Target, an ester cyclase from Chloroflexota: MFDLPHSSGAEAVSLEENKAVVRRYREIYNTNQLDQLGEVLAADFTPHTLLPNVPRTLEGIKMVHQGTLAAFPDLRTTTEDLIAEGDKVAERWTQNMTHTGIAMFGAPAGSGKKIKTTGISIYRIANGKIVEHWANMDFVSVLQQIGAMPSPG

Starting nanobody: EVQLVESGGGLVQPGGSLRLSCAASRFTVKDYTMYWVRQAPGKGLEWVSEIKAKGGTTKYPDSVKGRFTISRDNAKNTLYLQMNSLRPEDTAVYYCAAVPSADDPFSPPPPFYRGQGTLVTVSS

The predicted pose of the binder on its target:
């Protein structure tokens, strides 16, 4: 049995456990196993950067993810960095997707546009689950690539 | 709370036809862009028809164009998918779905309301 040094050793294990929660969340999302989101999202989970009209429930999060996959069925989010400190994890990510599905962002259904974008999410972890979430993404780049905004140049 | 209930799925031979229905409650189908989407085993979601809220304009991917027809009956608050000339590759769970009518490209993804689905199996 490994004897952990004081609080610094317990803190390091906790930080890795927090990162693992975020890795599992990303895996569930990437494999469209949304029924398993309860493993990593607290029942009273607070998403701070969702649309005003989205229910702040697990079902509401599923609805948004399902709509995104209905527009971009090949959506893949790649974790580029995970940084943990205290009860928070920051994830830098890249999304790649092709608009082969329902209409979205002003583009008609099946536009065929290929999109690569990036973002950062911050997660607060308590009791092994995500209790809060903030996210920002390069949305201007998405609009440019899907043809809703002019590209520079 | 919004509910969509699909029905009409079943087993059909290649070349056959089925008509799917989607009953909506607690919202009005004419105020939404409505979709039929499907998911074949081991595959991602595929849209198969769209009917716009205003004007009722329809759109289809090439895979089903000419074989599938989306329609709605606003009086019954019901969406339909007529599927003709069915092929084995049409085997999937079919979902009806509603998206609020927004053509604003700056709007983030709206909620995607869908039902539980109805299974269509095309097999000899």
């Amino acid at each position: 049995m490994f004897d952990l040094p004081h609080s610094s050793g317990a803190e390091a294990v906790s930080l890795e456990e927090n990162k693992a929660v975020v890795r599992r969340y990303r895996e569930i999302y990437n494999t469209n196993q949304l029924d398993q989101l309860g493993e990593v999202l607290a029942a009273d989970f607070t998403p701070h950067t969702l649309l005003p009209n989205v229910p702040r429930t697990l079902e509401g999060i599923k609805m948004v993810h399902q709509g995104t996959l209905a527009a971009f069925p090949d959506l893949r989010t790649t974790t580029e960095d995970l940084i943990a400190e205290g009860d928070k994890v920051a994830e830098r990510w890249t999304q790649n997707m092709t608009h082969t599905g329902i209409a979205m962002f002003g583009a008609p259904a099946g536009s065929g546009k290929k999109i690569k974008t990036t973002g950062i999410s911050i997660y607060r972890i308590a009791n092994g689950k995500i209790v809060e979430h903030w996210a920002n993404m390069d949305f201007v780049s998405v609009l440019q690539q899907i043809g809703a905004m002019p590209s520079p140049g | 709370e919004v509910q969509l209930v699909e029905s009409g799925g079943g087993l059909v031979q290649p070349g056959g036809s089925l008509r799917l229905s989607c009953a909506a409650s607690r919202f009005t189908v004419k105020d939404y862009t409505m979709y039929w989407v499907r998911q074949a085993p081991g595959k991602g979601l595929e849209w198969v028809s769209e009917i716009k809220a205003k004007g009722g304009t329809t759109k289809y991917p090439d895979s089903v164009k000419g074989r599938f027809t989306i329609s709605r009956d606003n009086a019954k608050n019901t969406l339909y998918l007529q599927m003709n000339s069915l092929r084995p590759e049409d085997t999937a769970v079919y979902y009806c779905a509603a998206v609020p009518s927004a053509d604003d490209p700056f709007s983030p993804p709206p909620p995607f309301y869908r039902g539980q689905g109805t299974l269509v199996t095309v097999s000899s």

The site spans the target's helix from Met63 to Ala70, its loops at 51–54 and 100–110, and nonpolar residues such as Met137, Phe139 and Leu143. Numbering runs sequentially along each chain, without an antibody scheme. All structures and effects described here are computed, not measured. Each mutant alters the running best binder, initially the starting nanobody, and is carried forward only where stated.

## Mutant 1

Binder Glu50, in CDR2, grazes target Ala103 and Ala109. What does Glu50→Lys do?

Prediction: It is predicted to diminish binding greatly. No reliable complex emerges; the reversed charge may disturb the binder's own surface near Lys59.

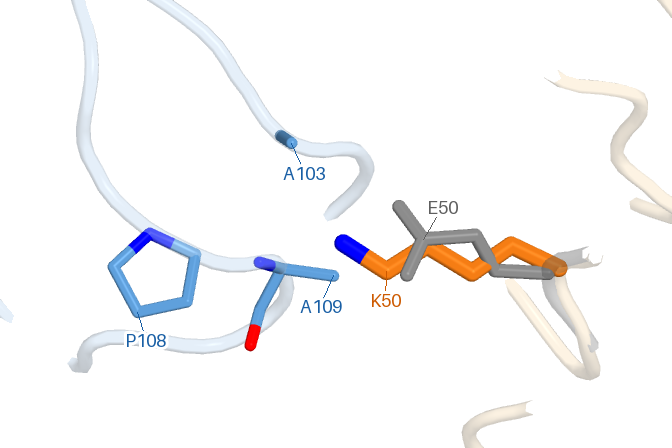
Glu50→Lys laid onto the earlier pose, with the old side chain gray, the new one orange, and target Ala103, Pro108 and Ala109 blue. Only one of the repeated predictions is pictured each time, with dashes for its possible hydrogen bonds; some don't hold up in repeat predictions, and the text doesn't count them.

## Mutant 2

Binder Lys59, also in CDR2, hydrogen-bonds to the backbone of target Ala109. How does Lys59→Ile fare?

Prediction: Binding is predicted to diminish, and the pose becomes uncertain. Isoleucine cannot make that bond, and its branched, nonpolar shape may fit poorly here.

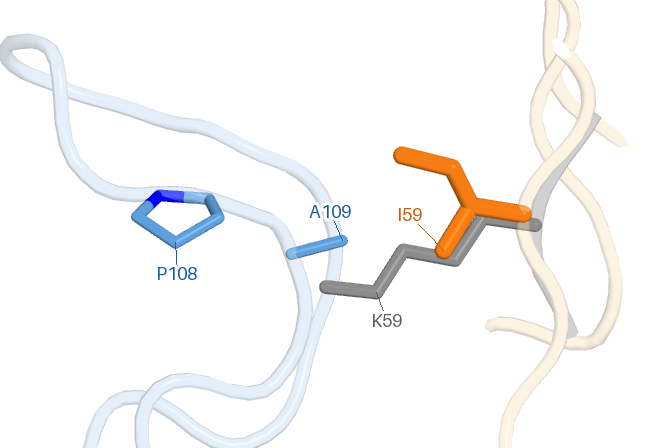
Lys59→Ile with target Pro108 and Ala109.

## Mutant 3

Binder Tyr35, in CDR1, rests on target Ile102 and hydrogen-bonds to the Ala103 backbone. In CDR3, Asp103 has no lasting contact, while Ser107 brushes target Phe105 and Phe139. What follows from Tyr35→Lys + Asp103→Asn + Ser107→Tyr?

Prediction: Together they are predicted to diminish binding sharply, leaving no dependable pose. Losing Tyr35 is a plausible cause, but the effects are not separated.

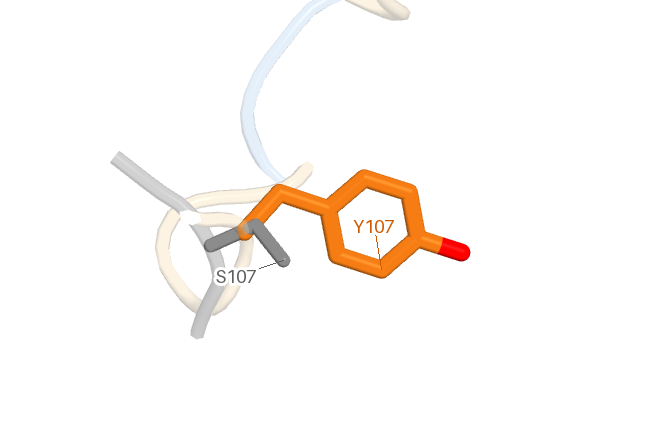
Ser107→Tyr laid onto the earlier pose.

## Mutant 4

What happens with Pro111→Met, where CDR3 lies against target Asn53, Val54 and Met63?

Prediction: The substitution is predicted to boost binding and joins the running best. Methionine meets target Asn53, Pro55 and Met63, while binder Pro109 shifts from target Met104 to Leu51. A flexible side chain may let the loop settle differently.

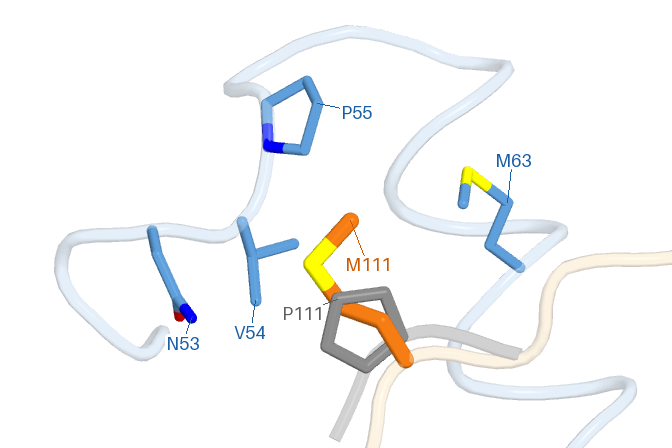
Pro111→Met with target Asn53, Val54, Pro55 and Met63.

## Mutant 5

Binder Pro108 touches target Leu51, Met111 meets target Asn53, Pro55 and Met63, and Phe112 covers target Gln66, Gly67, Ala70 and Ile102. What about Pro108→Tyr + Met111→Lys + Phe112→Gln?

Prediction: Binding is predicted to diminish greatly. Tyr108 reaches target Phe105 and Phe139, but Lys111 and Gln112 only skim the surface, and binder Tyr113 loses its hold on target Met63. Polar side chains probably suit this largely nonpolar patch poorly.

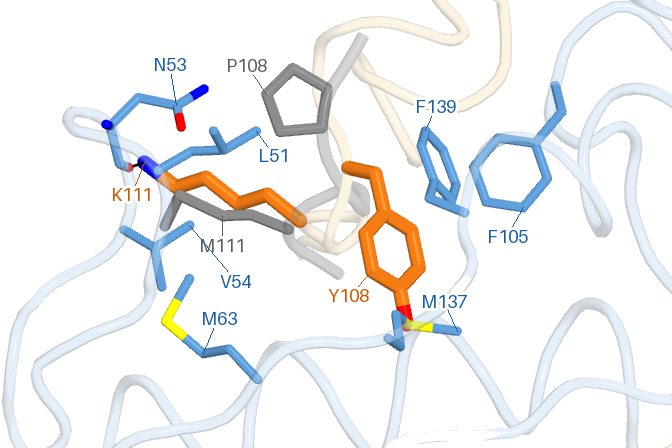
Pro108→Tyr + Met111→Lys with target residues including Leu51, Met63, Phe105 and Phe139.

## Mutant 6

In CDR3, Ala102 touches target Ala103, Met111 lies by target Asn53, and Phe112 covers the helix. How does Ala102→Thr + Met111→Pro + Phe112→Tyr compare?

Prediction: This set is predicted to diminish binding. Tyr112 keeps phenylalanine's partners, but Thr102 disengages and Pro111 makes only glancing contact. Looser CDR3 packing may be responsible.

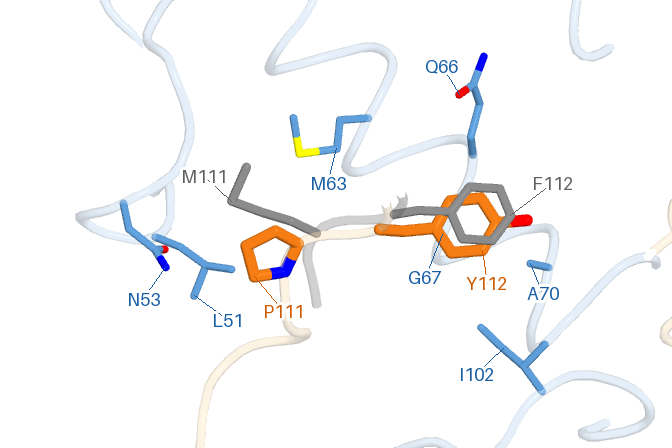
Met111→Pro + Phe112→Tyr with target residues including Asn53, Met63, Gln66 and Ile102.

## Mutant 7

Binder Phe112 sits on target Gln66, Gly67, Ala70 and Ile102. What does Phe112→Tyr do alone?

Prediction: It is predicted to diminish binding steeply, with no trustworthy pose. The added hydroxyl may be hard to accommodate in a loop carrying Pro109 and Met111.

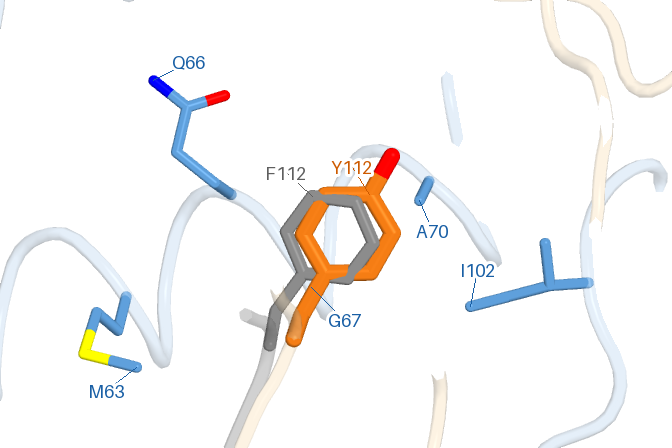
Phe112→Tyr with target Met63, Gln66, Gly67, Ala70 and Ile102.

## Mutant 8

Binder Tyr35 contacts target Ile102 and the Ala103 backbone. What comes of removing its hydroxyl through Tyr35→Phe?

Prediction: Binding is predicted to diminish greatly, and the binder cannot be placed reliably. Since the ring remains, the hydrogen bond is probably important.

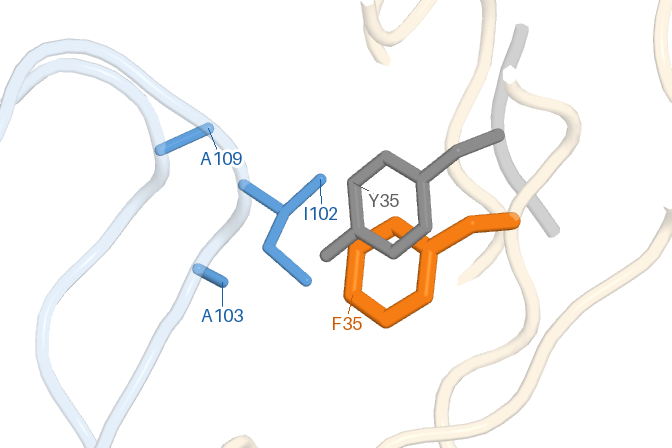
Tyr35→Phe with target Ile102, Ala103 and Ala109.

## Mutant 9

Binder Pro109 touches target Leu51, Met111 meets target Asn53, Pro55 and Met63, and Phe112 covers the helix. How does Pro109→Tyr + Met111→Pro + Phe112→Tyr fare?

Prediction: The combination is predicted to boost binding and becomes the running best. Tyr109 reaches target Val64, Phe105 and Met137, Pro111 rests on target Asn53, and Tyr112 retains the helix contacts. Mutant 6 shares the latter two substitutions, which suggests that the ring at 109 helps by filling a nonpolar hollow, although position 102 also differs.

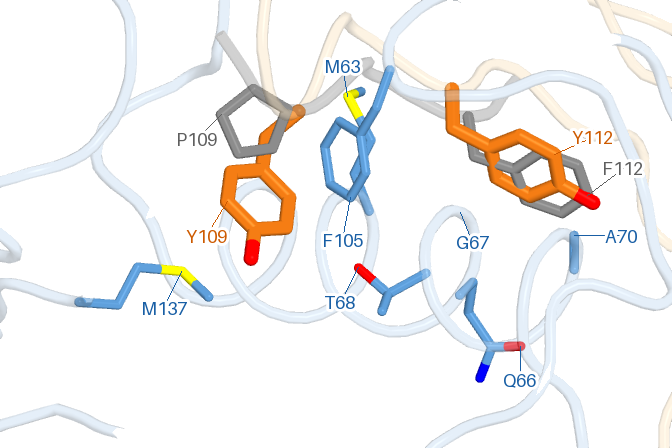
Pro109→Tyr + Phe112→Tyr with target residues including Gln66, Ala70, Phe105 and Met137.

## Mutant 10

Binder Ala102 leans on target Ala103. What does the bulkier Ala102→Phe do?

Prediction: Predicted binding stays about level. The ring finds no steady partner, so it probably adds little buried surface.

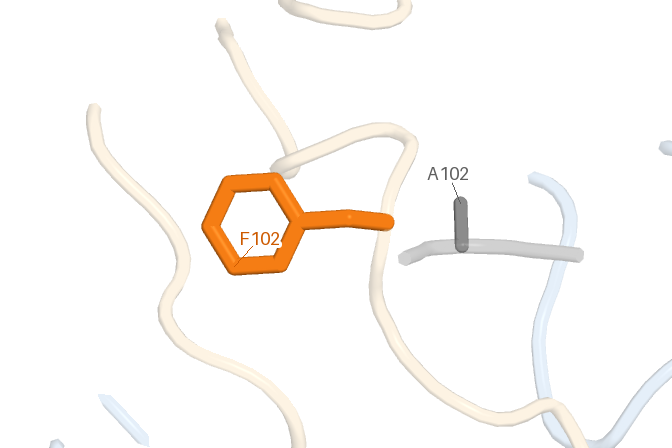
Ala102→Phe, with the old binder laid onto the new pose.

## Mutant 11

What does Lys59→Ser do, shortening the side chain that bonds to the backbone of target Ala109?

Prediction: Binding is predicted to be essentially unchanged. Serine makes no lasting contact, so the bond seems dispensable here. Isoleucine's earlier penalty may reflect its shape or that design's different CDR3.

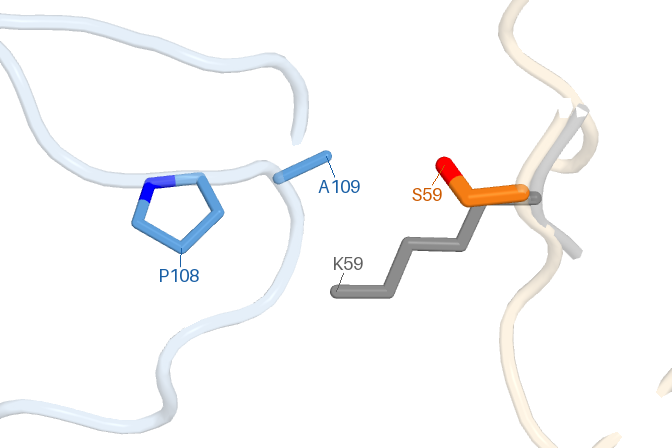
Lys59→Ser with target Pro108 and Ala109.

## Mutant 12

Binder Lys59 bonds to target Ala109, Asp103 grazes target Ala103 and Gly106, and Tyr112 covers the helix and target Ile102. What about Lys59→Trp + Asp103→His + Tyr112→Asp?

Prediction: These are predicted to diminish binding severely, and no credible complex forms. Trading a packed ring for a charge at 112 is a likely cause, though the other substitutions may contribute.

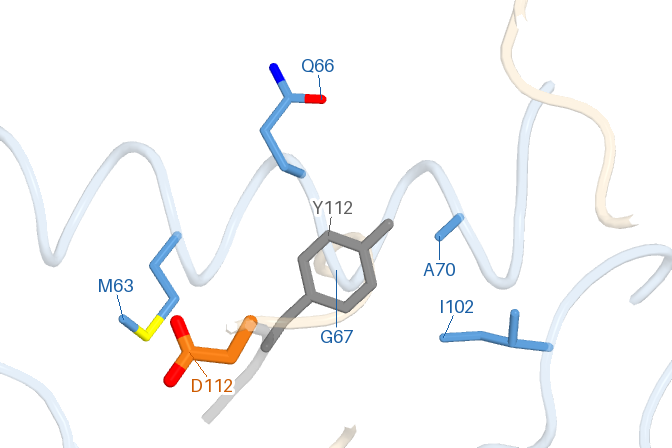
Tyr112→Asp laid onto the earlier pose, with target Met63, Gln66, Gly67, Ala70 and Ile102.

## Mutant 13

Binder Tyr35 still holds target Ile102 and the Ala103 backbone. How does Tyr35→Gln compare?

Prediction: It is predicted to diminish binding greatly, leaving the pose unresolved. Glutamine can hydrogen-bond, but probably lacks tyrosine's reach and packing surface.

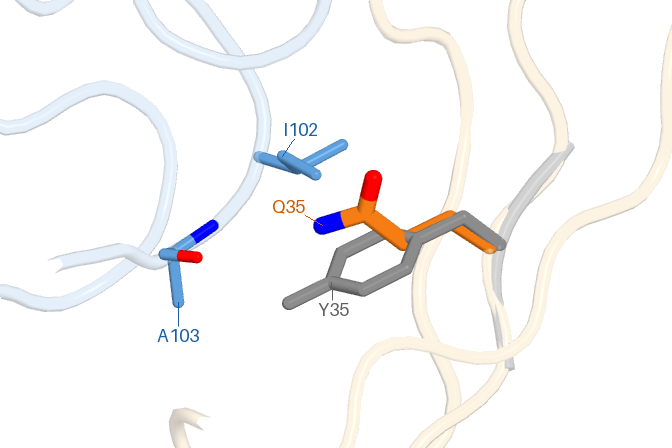
Tyr35→Gln laid onto the earlier pose, with target Ile102 and Ala103.

## Mutant 14

Binder Tyr109 nestles among target Val64, Phe105 and Met137. What follows from Tyr109→Val?

Prediction: Binding is predicted to diminish sharply, without a reliable pose. Valine, like proline, is probably too short to fill this hollow.

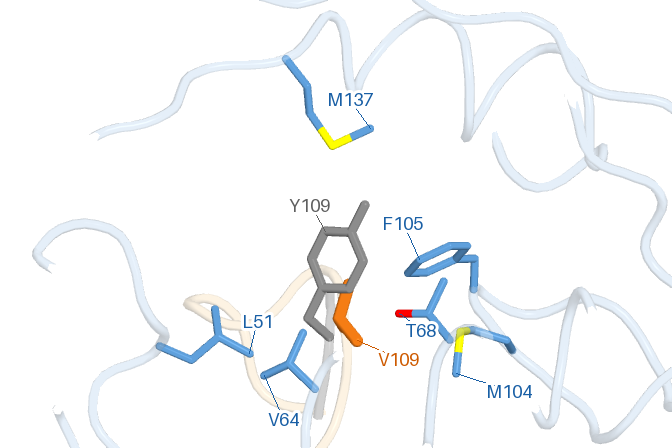
Tyr109→Val with target residues including Leu51, Val64, Phe105 and Met137.

## Mutant 15

What happens when Ala102→Glu puts a charge where the binder touches target Ala103?

Prediction: The substitution is predicted to boost binding and enters the running best. Glu102 has no steady target partner, so the contacts do not explain the gain.

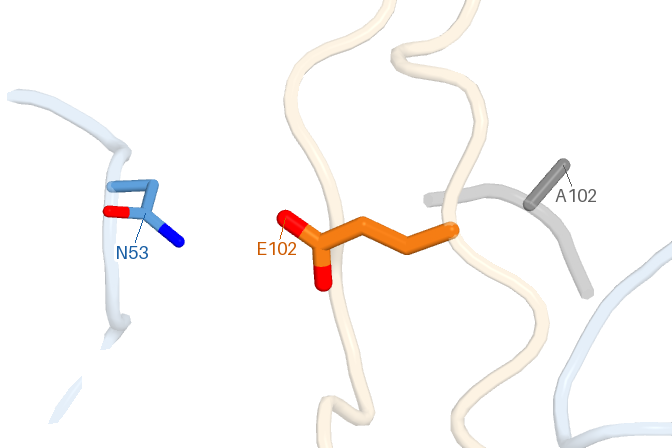
Ala102→Glu with target Asn53, the old binder laid onto the new pose.

## Mutant 16

Binder Pro108 now lies against target Phe105 and Phe139. What does Pro108→Met do?

Prediction: Little change in binding is predicted. Methionine contacts target Leu51 and Phe139, apparently exchanging one nonpolar fit for a comparable one.

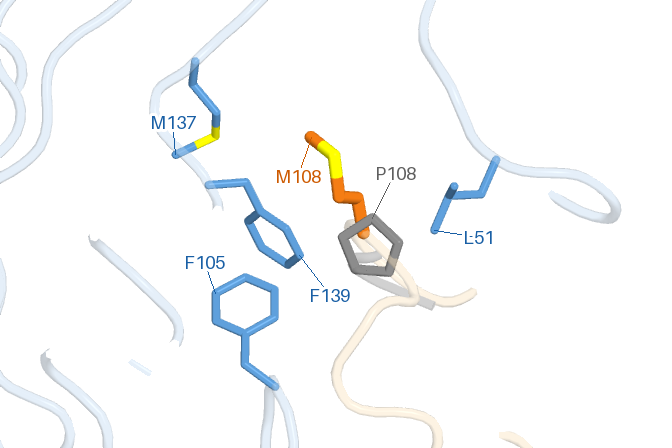
Pro108→Met with target Leu51, Phe105, Met137 and Phe139.

## Mutant 17

Binder Pro110 lightly touches target Val54 and Met104. How does Pro110→Ala fare?

Prediction: It is predicted to diminish binding greatly. Alanine grazes target Val54 and Val64, and binder Tyr109 trades target Phe105 for Leu50. Binder Trp47 leaves target Ile102 and bonds to the Thr100 backbone. Proline's rigidity may keep its neighbors aligned.

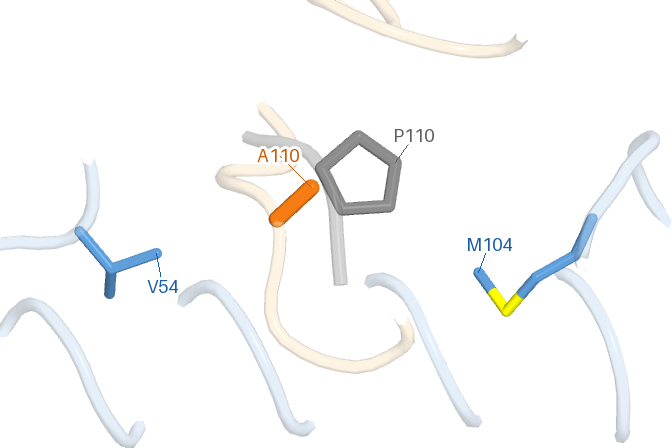
Pro110→Ala with target Val54 and Met104.

## Mutant 18

Binder Tyr113, in CDR3, presses on target Met63. What is the effect of Tyr113→Ile?

Prediction: Binding is predicted to diminish steeply. Isoleucine scarcely reaches target Met63, and binder Trp47 slips off target Ile102. A flat aromatic face probably suits the methionine better.

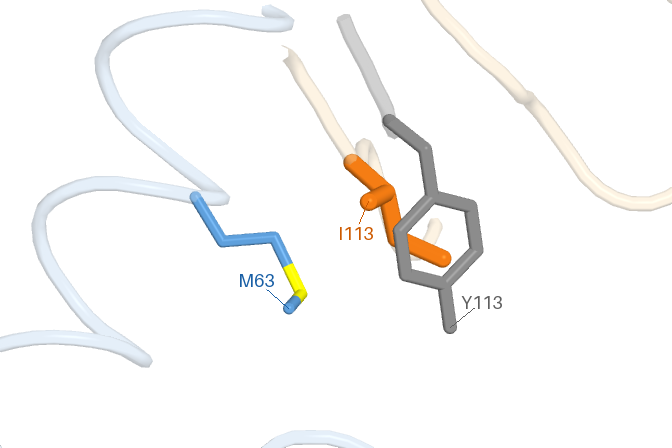
Tyr113→Ile with target Met63.

## The overall best

Mutant 15 ranks highest, with predicted binding far above the start. It carries Ala102→Glu + Pro109→Tyr + Phe112→Tyr.

Final nanobody: EVQLVESGGGLVQPGGSLRLSCAASRFTVKDYTMYWVRQAPGKGLEWVSEIKAKGGTTKYPDSVKGRFTISRDNAKNTLYLQMNSLRPEDTAVYYCAAVPSEDDPFSPYPPYYRGQGTLVTVSS

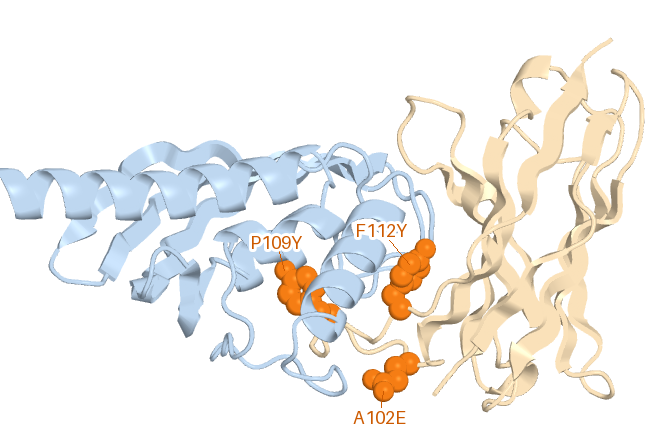
The final complex, with the target pale blue, the binder pale orange, and side chains that differ from the start as orange spheres.

The predictions favor aromatic side chains on the target's nonpolar surfaces: binder Tyr109 among target Leu51, Val64 and Phe105, Tyr113 on target Met63, and a ring at 112 across the helix. Tyrosine at 112 is favored only alongside Tyr109 and Pro111. Binder Tyr35 appears to need both ring and hydroxyl, and Pro110 its rigidity. Binder Leu45, Trp47 and Phe106 add packing but are never varied.

There is more freedom at binder 108 (proline or methionine), 59 (lysine or serine) and 102, where glutamate ranks best. The predictions disfavor lysine at 50, isoleucine at 59, and smaller or charged replacements for the rings at 35, 109, 112 and 113.